# Substitutions in a minibinder against a SiaC family protein

The target is a bacterial SiaC family regulatory phosphoprotein domain-containing protein.

Target sequence: MEKLHVAATKSTPEVLFDPETGELQISGESFPENSFEFYKPILSWISRFLAVERRPVVLTVHFIYLNTGSTKCIMDILDLFEEAHVAGRSVEIRWQYDAENDRALETAEEFREEVTLPFRILAIDTAS

Starting binder sequence: SHALLFLLKNGTQDALGGNRPFVLRQWRQSIASMYPRFTAEDIDRLFEDFMATVERAAEAHGRGNVEAVIRQVQREMAPRIEAVRRAR

Computed backbone of the complex, before any changes:
Amino acid sequence: MEKLHVAATKSTPEVLFDPETGELQISGESFPENSFEFYKPILSWISRFLAVERRPVVLTVHFIYLNTGSTKCIMDILDLFEEAHVAGRSVEIRWQYDAENDRALETAEEFREEVTLPFRILAIDTAS
Amino acid sequence: SHALLFLLKNGTQDALGGNRPFVLRQWRQSIASMYPRFTAEDIDRLFEDFMATVERAAEAHGRGNVEAVIRQVQREMAPRIEAVRRAR
């Protein structure tokens, strides 16, 4: 499979998926006008990757802000990884949030409740 | 159930701070995706109820009391949405 790289914009995150290492990253703000259209190729890529590759997968995310449509799309992404986890795949979510952002921590905790896979929530201190 | 409460929380935050057409677009996308058996009429009718509920809650609690507005919207809208789901 080819790598997936989507450049960040003011309203959409950067996406860096490396199929050779199984290291997948999404970071930035997410409030596109059409969340389905933005996330469709990302969901398709993940679905294909999980179908053809068997290596351990780590998805690392760092969202500054998610609108409601993006939240639903992230739930769909997590559902794909949860299905893989239940099927015996080695998958892990690393959810990073800015330490001063209480809403971001609450969001991470809400998403963790949707899955049973290993899900680590990590505070990032951007001071200094 | 938890997923619905989470979406209602996010939706309420968007509604309190956002442009109504933008909020409607996010609602259509998220609710249609979560409940694929809902008709377009179901979704838009529930949106009107949702926005009216946000407005009543904001009037009752103050727009700055975001947590209280969210709790009221979740309390009122979750059973309405669940009733539509059961009917479908």

All structures and changes in binding described here are computed predictions, untested by measurement.

## 1. Gln26 and Ser30

With methionine in place of Gln26 and aspartate in place of Ser30, both in binder helix 2, the predicted loss is large. In the starting design, Gln26 hydrogen-bonds to the target's Ser35, Asn67 and Gly69 backbone, while Ser30 rests against target Thr68 and Lys72. The variant cannot be placed reliably on the target, and neither substitution can be blamed alone. The starting design remains the parent, the best design so far.

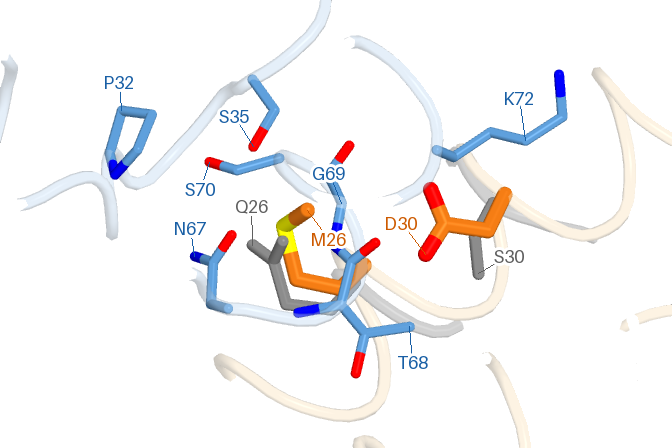
Methionine in place of Gln26 and aspartate in place of Ser30, laid onto the parent's pose, with old side chains gray, new ones orange and target residues, including Asn67, Gly69 and Lys72, blue. The close-ups each come from a single predicted structure, whose polar contacts are dashed; a bond that most other predictions lack is treated as absent in the text.

## 2. Ser30

Valine in place of Ser30 makes the modelled interaction much stronger. Like serine, it lies against target Thr68 and Lys72, but its branched hydrocarbon probably fits their nonpolar portions better. Binder Phe22 and Gln29 gain packing against target Phe31 and Phe36, respectively, while binder Ser33 loses its packing against Lys72. This variant becomes the parent.

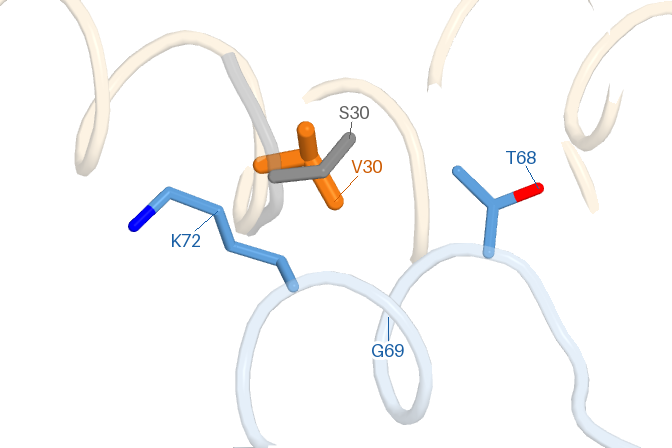
Valine in place of Ser30, beside target Thr68, Gly69 and Lys72.

## 3. Ala3

Proline in place of Ala3, at the start of helix 1, is predicted to be harmless, though no help. Alanine hydrogen-bonds through its backbone to target Glu114, whereas proline only grazes Glu114 and Met75. Proline is often tolerated in a helix's first turn, which may explain the lack of a penalty. The parent keeps alanine.

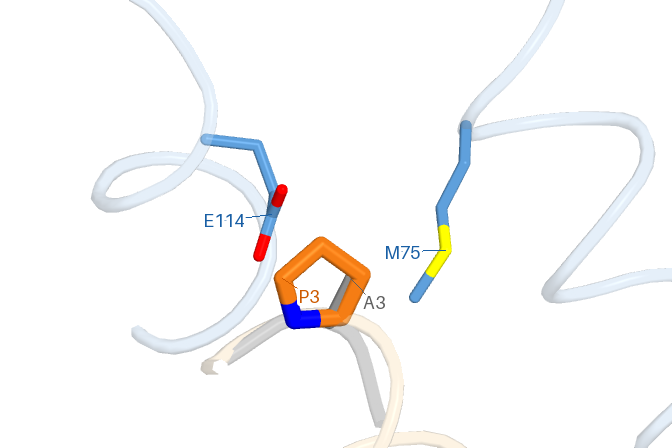
Proline in place of Ala3, near target Met75 and Glu114.

## 4. Ser33

Threonine in place of Ser33, in helix 2, is expected to hurt. Both side chains touch target Phe36, but only serine hydrogen-bonds to target Lys72. Threonine's extra methyl group may keep its hydroxyl from turning toward the lysine. Serine stays.

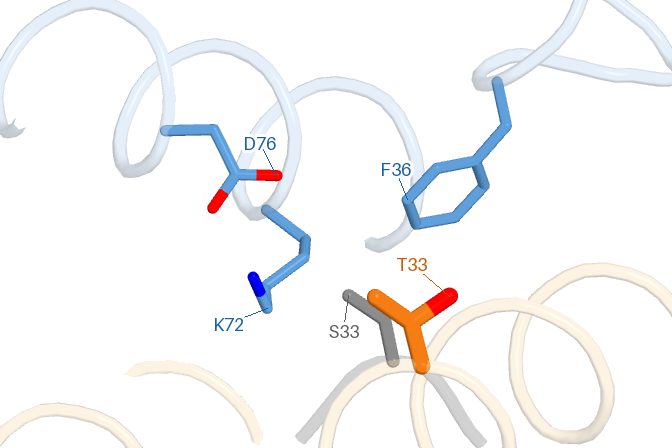
Threonine in place of Ser33, with target Phe36, Lys72 and Asp76.

## 5. Gly11

Phenylalanine in place of Gly11, in helix 1, brings a predicted gain. Glycine's backbone hydrogen bond to target Thr68 gives way to packing against the same residue. Binder Asn10 stops packing against target Thr71, and binder Asp14 loses its bond to the Thr68 backbone. The added nonpolar surface, perhaps with a steadier helix, seems to outweigh these losses. Phe11 is carried forward.

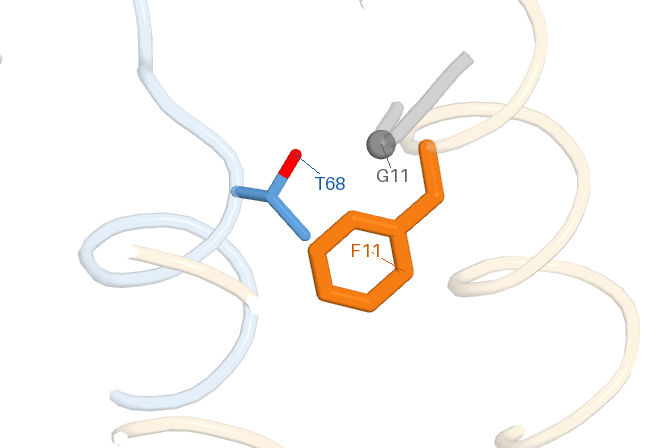
Phenylalanine in place of Gly11, next to target Thr68.

## 6. Val30

Tryptophan in place of Val30 is predicted to be very harmful. Valine fits against target Thr68 and Lys72, whereas the variant has no dependable bound arrangement. A reasonable inference is that this helix 2 site has room for a small nonpolar group but not a bulky double ring. The parent retains valine.

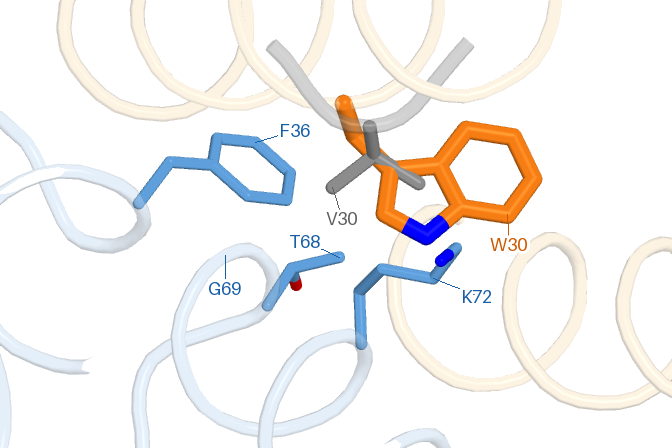
Tryptophan in place of Val30, among target Phe36, Thr68, Gly69 and Lys72.

## 7. Phe11

The modelled interaction gets weaker with glutamine in place of Phe11. Glutamine still lies against target Thr68 and adds a hydrogen bond to it, while binder Asp14 loses its own bond to that threonine. New contacts from binder Ala3, Leu7 and Asn10 do not make up the difference. The ring may suit this site better because burying a polar amide means stripping away its water. Phe11 is kept.

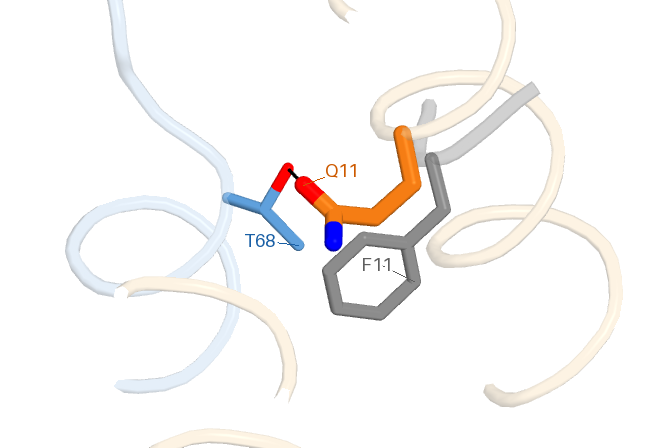
Glutamine in place of Phe11, beside target Thr68.

## 8. Asp14

Phenylalanine in place of Asp14, in helix 1, leaves predicted binding about the same. The aspartate's hydrogen bond to target Thr68 disappears, but the ring settles against Tyr65 and Asn67 in a target loop, and binder Asn10 now bonds to Thr68. These changes appear to cancel, and the parent is unchanged.

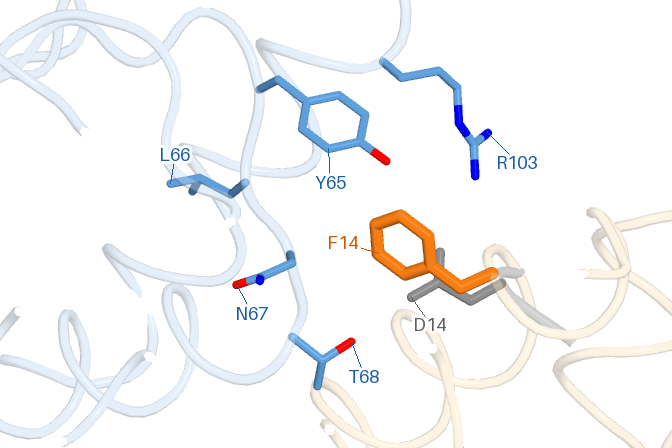
Phenylalanine in place of Asp14, with target Tyr65, Asn67, Thr68 and Arg103.

## 9. Lys9 and Val30

Combining phenylalanine in place of Lys9 with serine in place of Val30 gives a large predicted loss. From helix 1, Lys9 forms salt bridges with target Glu106 and Glu110, whereas phenylalanine merely brushes Glu106. Serine keeps valine's contact with target Lys72 but not with Thr68. Variant 2 suggests that giving up valine is costly in itself, so the price of the lost salt bridges is uncertain. Neither substitution is kept.

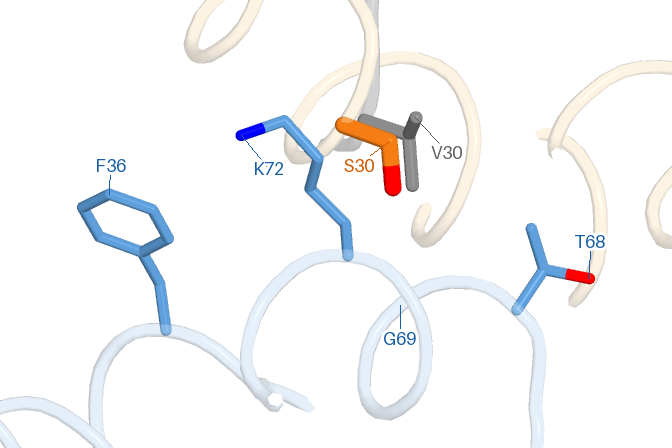
Serine in place of Val30, near target Phe36, Thr68, Gly69 and Lys72.

## 10. Gln72

Arginine in place of the binder's Gln72 is expected to make little difference. Neither side chain keeps a lasting contact with the target from this position in helix 4, so the added charge presumably has no partner there. The parent keeps glutamine.

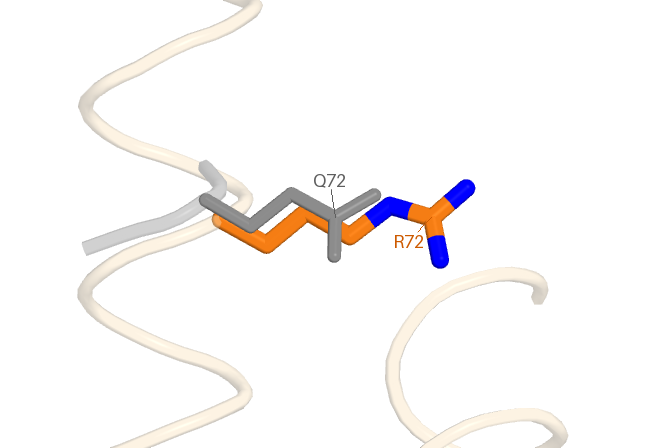
Arginine in place of binder Gln72, with no target residue close enough to draw.

## 11. Gln26

Tyrosine in place of Gln26 is predicted to be harmful. In this parent, glutamine hydrogen-bonds to target Asn67 and the backbone of Gly69. Tyrosine bonds to Asn67 and leans against it, but loses the link to Gly69. That backbone bond may be worth more than the added packing, and Gln26 stays.

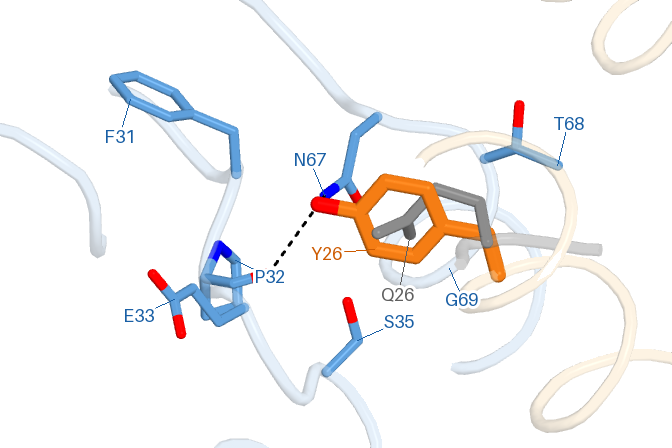
Tyrosine in place of Gln26, with target Ser35, Asn67 and Gly69.

## 12. Ala3 and Phe22

Together, arginine in place of Ala3 and glutamate in place of Phe22 are predicted to be helpful. Arginine preserves the backbone bond to target Glu114, lies along Met75 and forms salt bridges with Asp79 and Glu114, although it also approaches the like charge of target Lys72. In helix 2, Glu22 only skims target Asn67, as phenylalanine does.

Elsewhere, binder Ser33 regains packing against Lys72, His2 loses packing against Glu114, and Gln26 loses its bond to Asn67. The salt bridges are a plausible source of the gain, but neither substitution is tested alone. Both enter the parent.

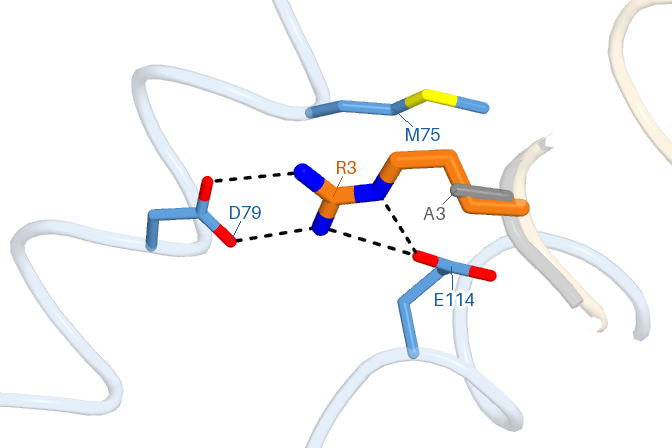
Arginine in place of Ala3, beside target Met75, Asp79 and Glu114.

## 13. Leu7

With tryptophan in place of Leu7, in helix 1, the modelled interaction gets much weaker. Leucine rests on target Met75, while tryptophan lies against Thr68, Thr71 and Lys72 instead. Binder Phe6, Lys9 and Gln26 gain packing, but binder His2 loses its hydrogen bond and packing with target Glu110. The large ring probably shifts how the helix sits, so touching more residues need not mean a better fit. Leucine is retained.

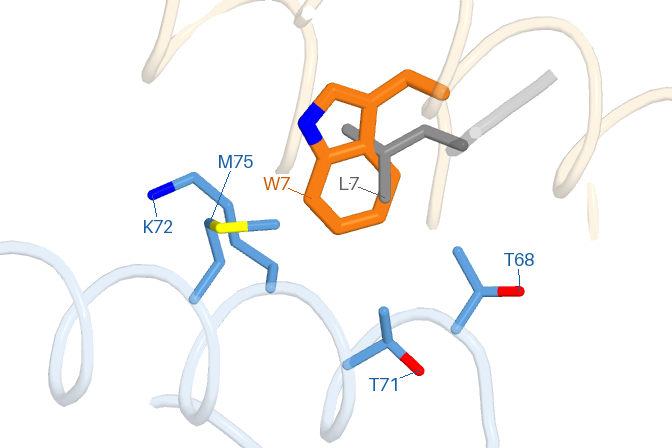
Tryptophan in place of Leu7, among target Thr68, Thr71, Lys72 and Met75.

## 14. Gln26 in the current parent

Tyrosine in place of Gln26, now alongside Arg3 and Glu22, again produces a predicted loss. It trades glutamine's bond to the target's Gly69 backbone for a hydrogen bond and packing with Asn67. Binder Arg25 gains contacts with target Glu33, while binder Ser33 loses packing against target Lys72. The same result in two parents supports the inference that the Gly69 bond matters. The variant is set aside.

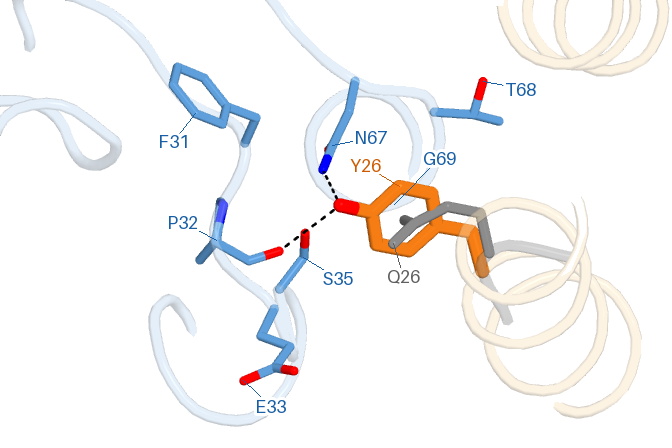
Tyrosine in place of Gln26, near target Glu33, Asn67 and Gly69.

## 15. Phe6 and Asp14

Leucine in place of Phe6, paired with asparagine in place of Asp14, is expected to hurt. From helix 1, Phe6 spans target Thr71, Met75, Glu110 and Phe111, of which leucine reaches only Met75 and Glu110. Asparagine keeps the hydrogen bond to target Thr68 and adds another to Tyr65. Among other shifts, binder His2 exchanges a bond to target Glu110 for one to Glu113.

Since position 14 tolerates phenylalanine, reduced packing at position 6 seems the likelier cause, although this variant cannot separate the two. The parent stands.

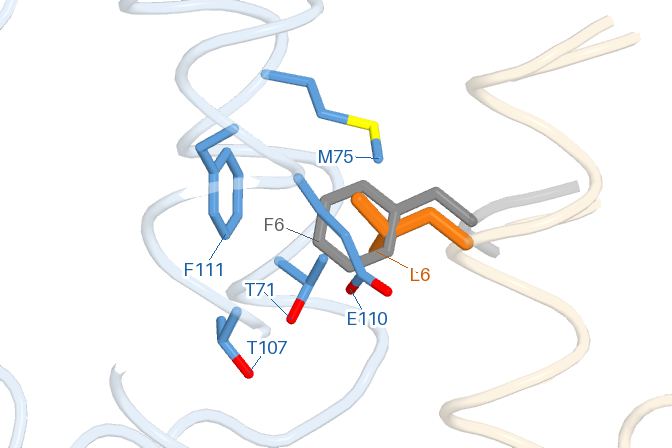
Leucine in place of Phe6, with target Thr71, Met75, Glu110 and Phe111.

## 16. Phe11 and Asp14

Lysine in place of Phe11 and arginine in place of Asp14 cause a large predicted loss. In the parent, both positions engage target Thr68, by packing and hydrogen bonding respectively. The variant's placement is too uncertain for its contacts to explain the result, though two long, positive side chains may be a poor match for this uncharged patch. Neither is adopted.

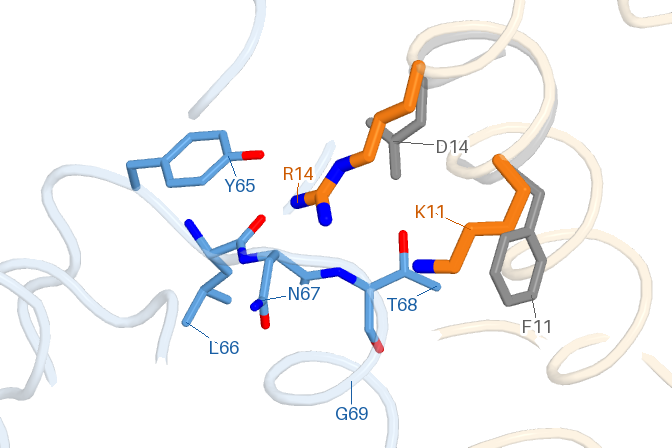
Lysine in place of Phe11 and arginine in place of Asp14, laid onto the parent's pose near target Tyr65, Asn67 and Thr68.

## The final design and the target's preferences

Variant 12 is the best overall, differing from the start by Arg3, Phe11, Glu22 and Val30. Its predicted binding is much stronger than that of the starting design, and its interface is modelled with confidence.

Final binder sequence: SHRLLFLLKNFTQDALGGNRPEVLRQWRQVIASMYPRFTAEDIDRLFEDFMATVERAAEAHGRGNVEAVIRQVQREMAPRIEAVRRAR

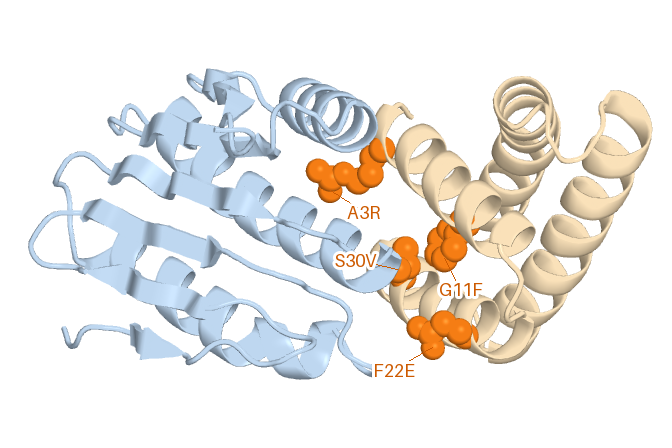
The whole final complex, with the target pale blue, the binder pale orange and the side chains that differ from the start as orange spheres.

On binder helix 1, the predictions favor a nonpolar face: an aromatic ring at position 6 for the target patch around Met75 and Phe111, leucine at 7 for Met75, and phenylalanine at 11 for Thr68. Around it, binder His2, Arg3 and Lys9 meet the target's acidic Asp79, Glu106, Glu110 and Glu114, although the benefit of Arg3 is seen only together with Glu22. Position 14 accepts either a hydrogen-bonding aspartate or a phenylalanine that packs.

On helix 2, the predictions favor glutamine at 26 to reach the target's Gly69 backbone, a compact valine at 30 against Thr68 and Lys72, and serine at 33 to bond with Lys72. Binder Gln29 and Met34 also contact the target but are not varied.

The models argue against tryptophan at 7 or 30, tyrosine at 26, threonine at 33, glutamine at 11, and positive charges at 11 and 14 together. Across the interface, they favor side chains that fit the available space and preserve well-placed hydrogen bonds over those that simply add contacts.